# Substitutions in an antibody against nucleoside 2-deoxyribosyltransferase

A leucine near the end of a helix marks this site on nucleoside 2-deoxyribosyltransferase, with a phenylalanine, an acidic loop and a strand nearby. An antibody Fv was modeled against this surface. All structures and binding effects described here were computational estimates, and none was checked by experiment.

Target: MERSMILYLSGPITGVDNYQEIFRTARGRLAAMGYKVINPAEMIGVLHEGASYEDFLDIDLALLAKADVLVQLPDWEGSRGANRELGFALGTDKIVVSLDSLLGGGDDHGPAGDL

Starting Fv: VH: QVKLVESGGGVVQPGRSLRLSCEASGFTFSDSNSHWVRQAPGKGLEWVAVISNNGRATYYADSVKGRFTISRDNSKNTVFMQMDSLRAEDTAVYYCHRAGPDRPTGERYWGQGTLVTVSS VL: DIQMTQSPSTLSASVGDRVTITCRASQFIGDYLAWYQQKPGKAPKLLIYKASNLLSGVPSRFSGSGSETHFTLTISSLQPDDVATYYCQENLEASRTFGQGTKVEIK

The predicted pose of the binder on its target:
């Protein structure tokens, strides 16, 4: 994966008490590897108090539109928003990868250090 | 250059099964999503299915949902479509179709197609 | 699913004529629209992506315009090599719905 590519984090938010921590940690790990990362969880407070689910989804899809890669966080399968973002990514020919795959999948036999 | 070759088409009776393959050759990127698109004789193009580059997500047209299964083996640069419970209306040329390396909207590749004929 | 409607179904014109094909989406798709050309017995070829971007190697007589729900493909001066069926396709959703096609013929 080219490190100049822009990554977008996709995963469950609704009903996940610590979603901000999950997204922030994922962004931090990927940024440390040299990737450029869009974290949509940082945009939650941008809209007015009465904003709908659809308003937030529209913003998230606009952010995803600026990315090259959709990064699937754990437990994305049951998330309505993550599946909507996946449909957009597949329609617009974005790369789809799991977070675990980018972080080395657990079977890293190479030297310690840079990717 | 990336080249896509579909295979596995043929003549079968209704209710039978076929498995289509689409093999990519050249410098093939395992990070591309892959689609199947079909065209009945004398008719327009119809999108059938997509599989994500990592194989974890699939979507299907309503007309084939529950009967067709898209899959991929990235170690073989191959996308498959298992077609079960075939019907006469599934008769078509089946194309595999995928994005090239220049994403998100760059060059898109098509195979030459493989013909599936479902008749008694 | 998004419905894509093309018009006309068939278009007959003389060499050198300006040809316009239209495509309408049943809902907002922004500029996520592609145009394909297909000759008999051949696979489709991409002409235009993101509504107006001409793919490298496509003749400059082809152009695309529009956004949101209404789109046009224009051939500024029809050539014999342009005899084909043309399809629009939305690229917003995984389903990637095609229009029904427009067959372009020379009189």

H: and L: mark the antibody's heavy and light chains, each numbered sequentially, and target residues have no prefix. Each variant was built on the parent sequence, meaning the best design up to that point, and compared with it.

At the start, that leucine, L90, touched H:N33, H:V50, H:Y59 and L:A94. CDR-H2 met the strand at I95 and V96, the light chain covered F88, and H:R108 and L:R96 formed salt bridges with D93.

## H:N33M

H:N33M made the antibody far less likely to bind, by the model. In CDR-H1, the asparagine had rested against L90 and hydrogen-bonded to the K94 backbone. Methionine lacks the amide for that bond, a plausible cause, although the variant could not be placed reliably. It was discarded.

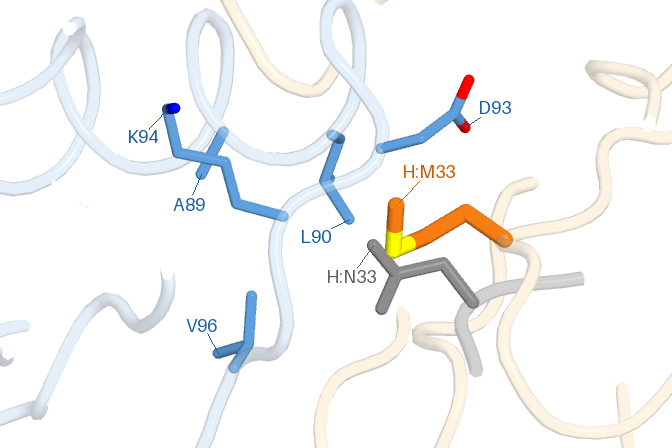
H:N33M near L90 and K94, with the old side chain gray, the new one orange and target residues blue. Dashes in these pictures mark polar contacts in a single prediction; the description keeps to bonds found in a majority of the models.

## L:L92Y

With L:L92Y, predicted affinity was higher. This CDR-L3 position lay against F88 both before and after, so the partner was unchanged. An aromatic ring may simply have suited the phenylalanine better than a branched aliphatic chain did. The variant became the parent sequence.

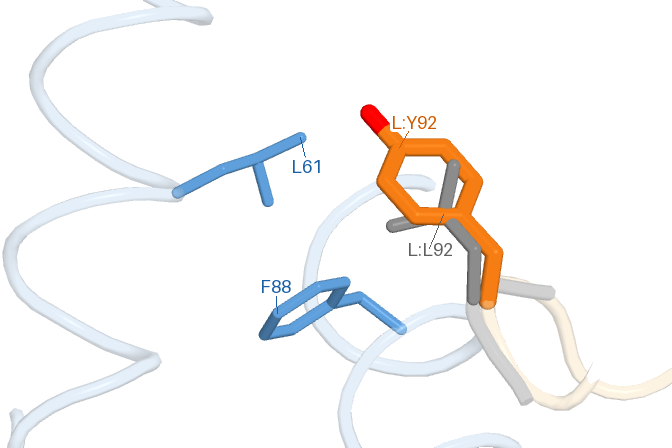
L:L92Y with target residues L61 and F88.

## H:S52R

The H:S52R variant was predicted to bind much more weakly and was dropped. The small CDR-H2 serine had sat against V96, whereas arginine gave no dependable binding geometry. There was probably too little room beside the strand for a long, charged side chain.

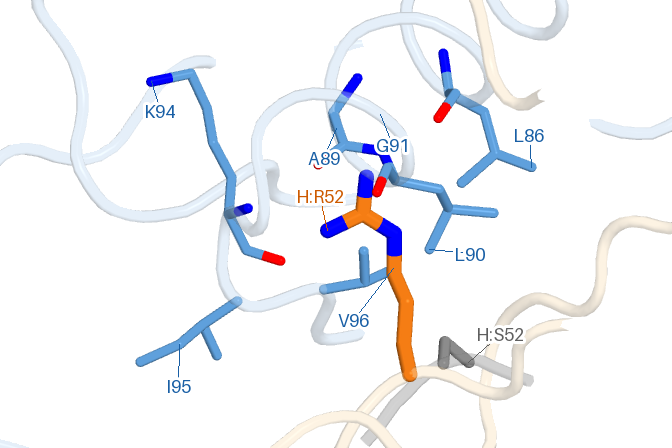
H:S52R overlaid on the parent's pose, near L90, I95 and V96.

## H:Y59L

Predicted affinity was far lower after H:Y59L. This CDR-H2 tyrosine had done two jobs on the helix, contacting L86 and L90 while hydrogen-bonding to the N83 backbone. Leucine is hydrophobic but lacks the reach and the hydroxyl, which may explain why no convincing complex emerged. Tyrosine stayed.

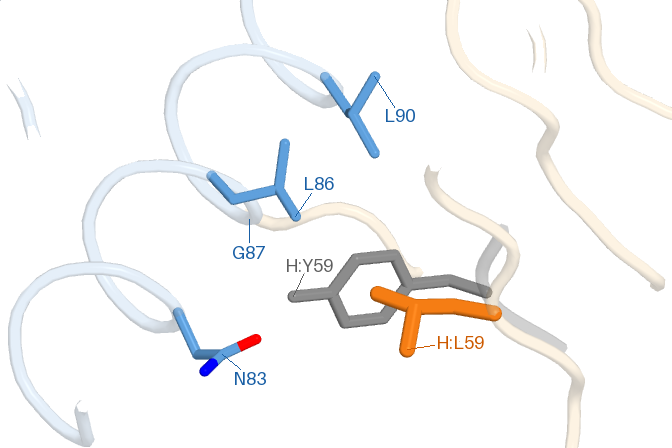
H:Y59L superimposed on the parent's pose, with N83, L86 and L90.

## H:N54M

By the model, H:N54M left binding much less likely. The CDR-H2 asparagine had hydrogen-bonded to the V96 backbone and to D108, and had touched H109. Methionine only grazed V96, V97 and G110, and the bond from H:Y59 to N83 also disappeared. Losing polar anchors may have unsettled the loop, and the substitution was rejected.

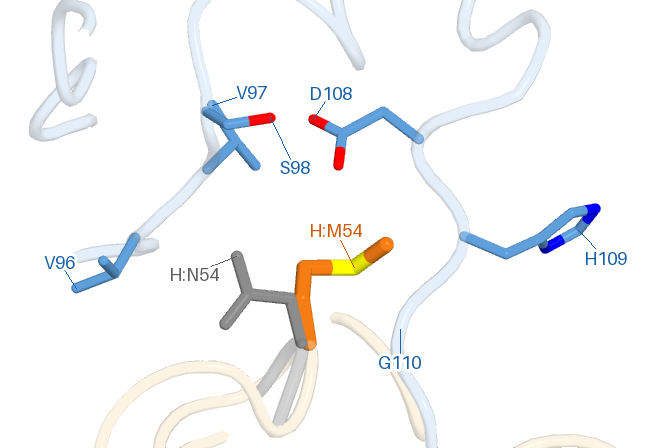
H:N54M beside V96, V97, D108, H109 and G110.

## H:N33R

H:N33R sharply lowered predicted affinity and was not kept. It removed the asparagine that bonded to the K94 backbone, and the antibody's placement became uncertain. Arginine can donate hydrogen bonds, so this result and the methionine one together suggested that length mattered as well as polarity.

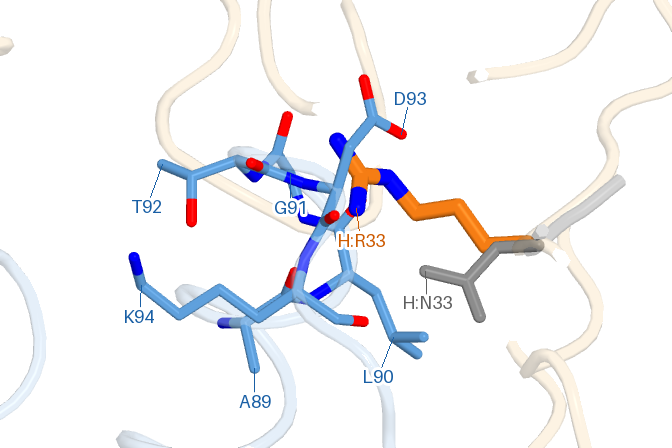
H:N33R laid onto the parent's pose, near L90, D93 and K94.

## H:N53R and H:T105S

Together, H:N53R and H:T105S gave a variant predicted to bind more weakly. In CDR-H2, H:N53 had contacted I95 and bonded to the V96 backbone, while arginine merely brushed I95. Neither threonine nor serine at the CDR-H3 position made lasting target contact. Elsewhere, L:N91 gained a backbone hydrogen bond with T92. The lost strand bond was the likelier cause, but the substitutions were not tested separately. Neither was retained.

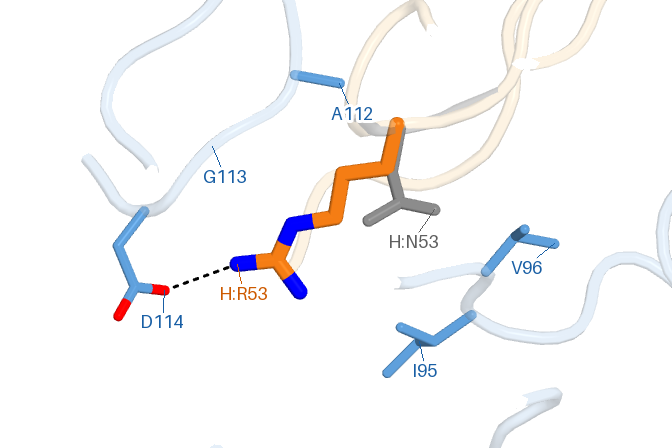
H:N53R with target residues I95 and V96.

## H:T28N and L:N91L

The variant carrying H:T28N and L:N91L was predicted to bind more tightly. The CDR-H1 position had no persistent target contact in either form. In CDR-L3, asparagine had only skimmed G91 and T92, whereas leucine formed a backbone-to-backbone hydrogen bond with T92. That bond uses no side-chain atoms, so leucine may have helped by shaping the loop.

Around D93, H:R103 gained a salt bridge and a bond to the backbone, while L:R96 lost its salt bridge and H:A99 its contact. Neither substitution could be credited alone, and both entered the parent sequence.

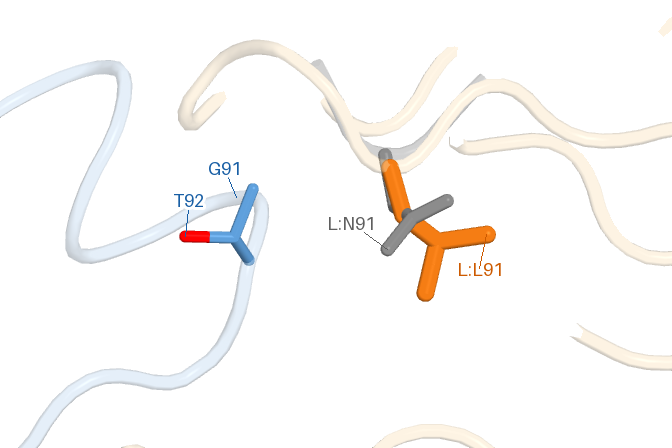
L:N91L next to G91 and T92.

## L:G30R

L:G30R left predicted affinity about the same. The CDR-L1 glycine had made no consistent contact, and arginine brought a positive charge near the likewise positive K66. It found no favorable partner, though any repulsion apparently cost little. Glycine remained.

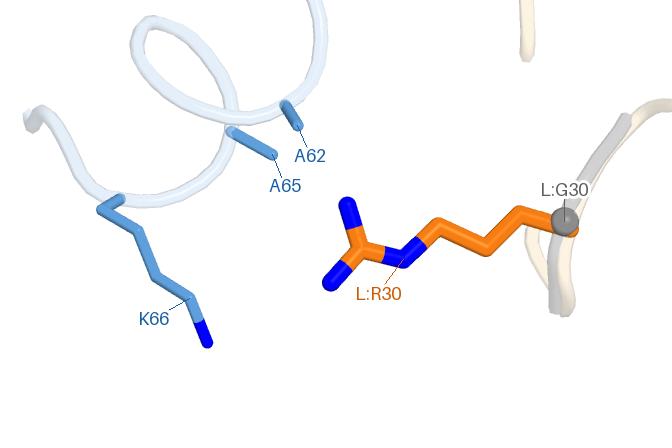
L:G30R near A62, A65 and K66.

## H:D31K

With H:D31K, the antibody was about as likely to bind as before, by the model. The CDR-H1 aspartate had lightly touched I95, while lysine lay against both I95 and L115. The added contact brought no evident benefit, and the parent sequence stood.

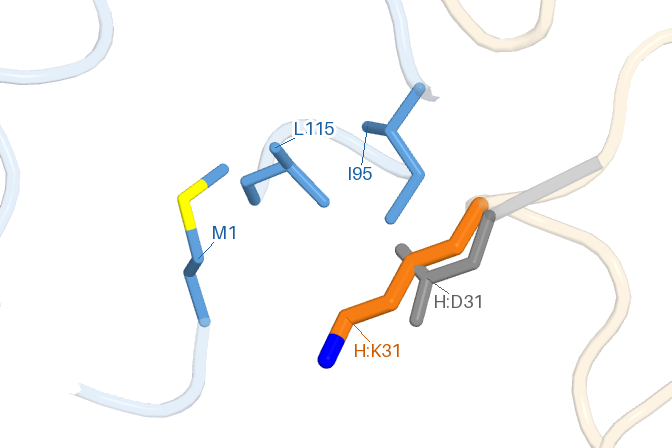
H:D31K with M1, I95 and L115.

## H:N53F and L:R96L

Combining H:N53F with L:R96L made predicted affinity far lower. H:N53 had contacted I95 and V96 and bonded to the V96 backbone. In CDR-L3, L:R96 had rested on G91 and bonded to its backbone. Neither hydrophobic side chain could supply such a bond, and no trustworthy complex was obtained. Either change could have been responsible, and both were dropped.

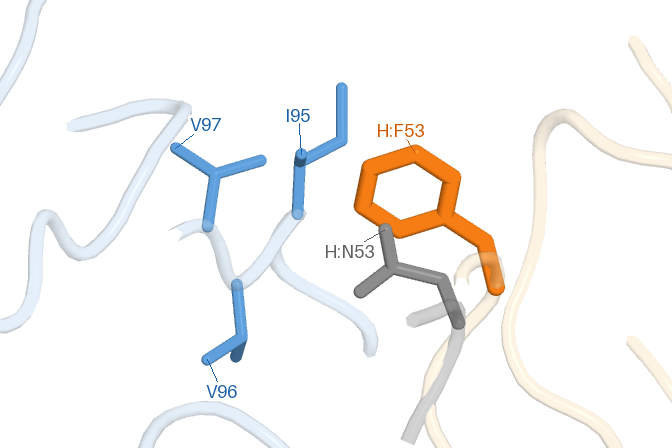
H:N53F beside I95, V96 and V97.

## H:N54R

The H:N54R variant was predicted to bind more weakly and was set aside. Arginine traded the V96 backbone bond for a hydrogen bond to S101 and a salt bridge with D108. At D93, H:R108 and L:R96 regained salt bridges and H:A99 regained contact, while H:R103 lost its bridge. As with methionine, giving up the strand bond seemed costly, even with new charge pairs on offer.

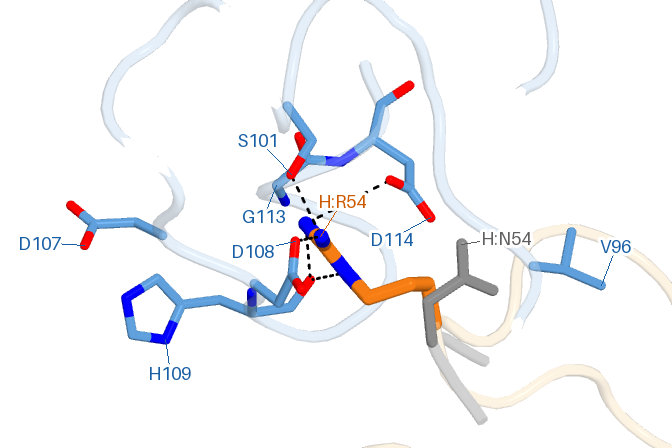
H:N54R among V96, S101 and D108.

## H:R56N

H:R56N made binding more likely, by the model. This CDR-H2 arginine had made only glancing contact with W76, S98 and D108. Asparagine hydrogen-bonded to Q72 and settled against W76. Nearby, H:N54 gained its own bond to Q72 and contact with V96. H:A99 also returned to D93, although L:A94 lost contact with L90. The shorter side chain probably let the loop fit more closely, and it joined the parent sequence.

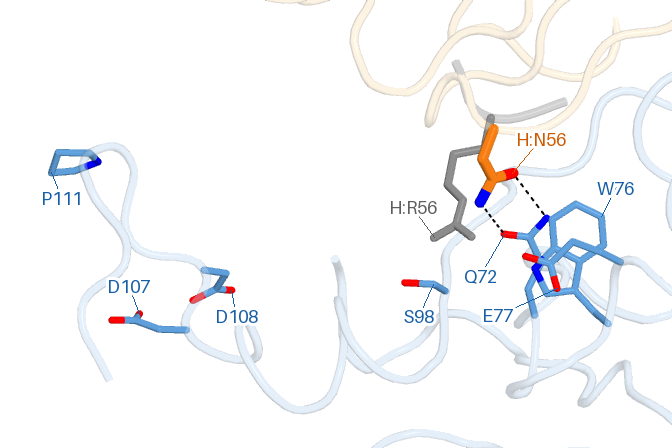
H:R56N with Q72, W76, S98 and D108.

## H:Y59Q

Much weaker binding was predicted for H:Y59Q. Glutamine scarcely reached G87 and kept neither the tyrosine's bond to N83 nor its contacts with L86 and L90. H:V50 and L:A94 picked up contact with L90, but H:N54 lost its bond to Q72. Taken with the leucine result, this suggested that the position needed both ring and hydroxyl. Tyrosine was kept.

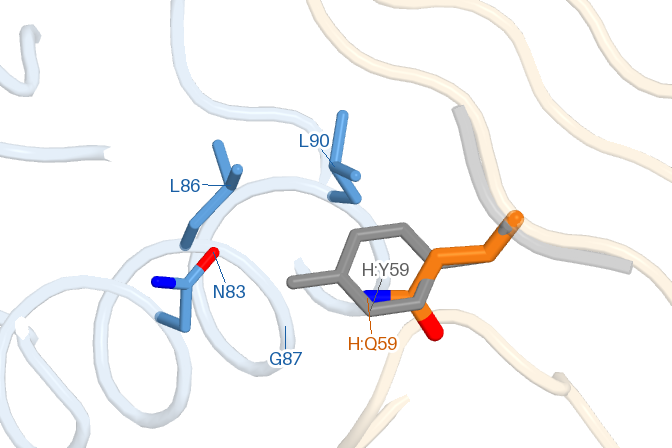
H:Y59Q near N83, L86, G87 and L90.

## H:N33R on the updated parent sequence

Tried again, H:N33R once more gave far lower predicted affinity and was discarded. Asparagine had still touched L90 and bonded to the K94 backbone, and the arginine variant again had no well-defined placement. The intervening substitutions apparently had not relaxed this position's demands.

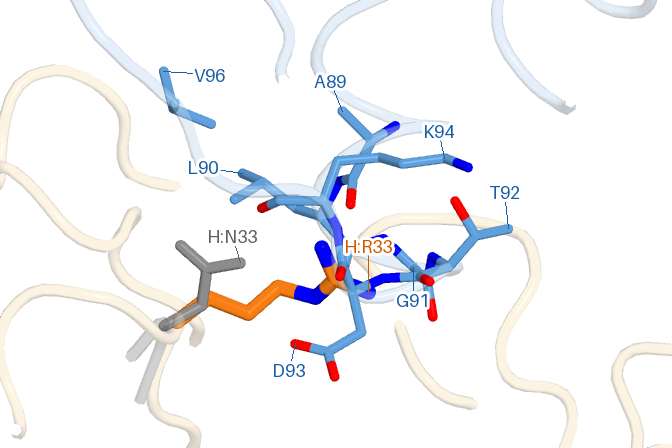
H:N33R overlaid on the parent's pose, with L90, K94 and V96.

## The resulting design

The best design carried H:T28N, H:R56N, L:N91L and L:Y92 in place of the original leucine. Its interface was modeled with confidence, and it was predicted to bind much more tightly than the starting antibody.

Final Fv: VH: QVKLVESGGGVVQPGRSLRLSCEASGFNFSDSNSHWVRQAPGKGLEWVAVISNNGNATYYADSVKGRFTISRDNSKNTVFMQMDSLRAEDTAVYYCHRAGPDRPTGERYWGQGTLVTVSS VL: DIQMTQSPSTLSASVGDRVTITCRASQFIGDYLAWYQQKPGKAPKLLIYKASNLLSGVPSRFSGSGSETHFTLTISSLQPDDVATYYCQELYEASRTFGQGTKVEIK

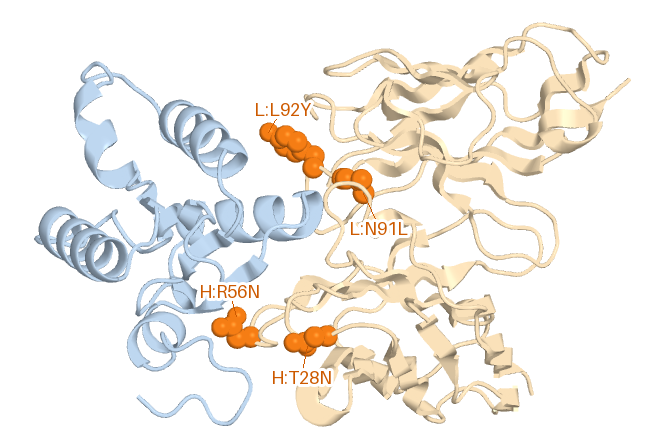
The final complex, with the target pale blue, the antibody pale orange and side chains that differ from the start as orange spheres.

## What this target wants from a binder

The predictions favored short polar side chains that hydrogen-bond to the target's backbone: H:N33 at K94, and H:N53 and H:N54 at V96. They also favored a small H:S52 beside the strand, and an asparagine, H:N56, at Q72 and W76.

Along the helix they favored aromatic rings, with H:Y59 spanning N83, L86 and L90, and L:Y92 joining L:Y32 on F88. L:L91, L:A94 and L:R96 added bonds to the backbone of T92, G87 and G91, though their separate contributions were not isolated.

The models argued against putting long or hydrophobic side chains at the short polar anchors, and against replacing H:Y59. Extra salt bridges or peripheral contacts did not by themselves ensure higher predicted affinity.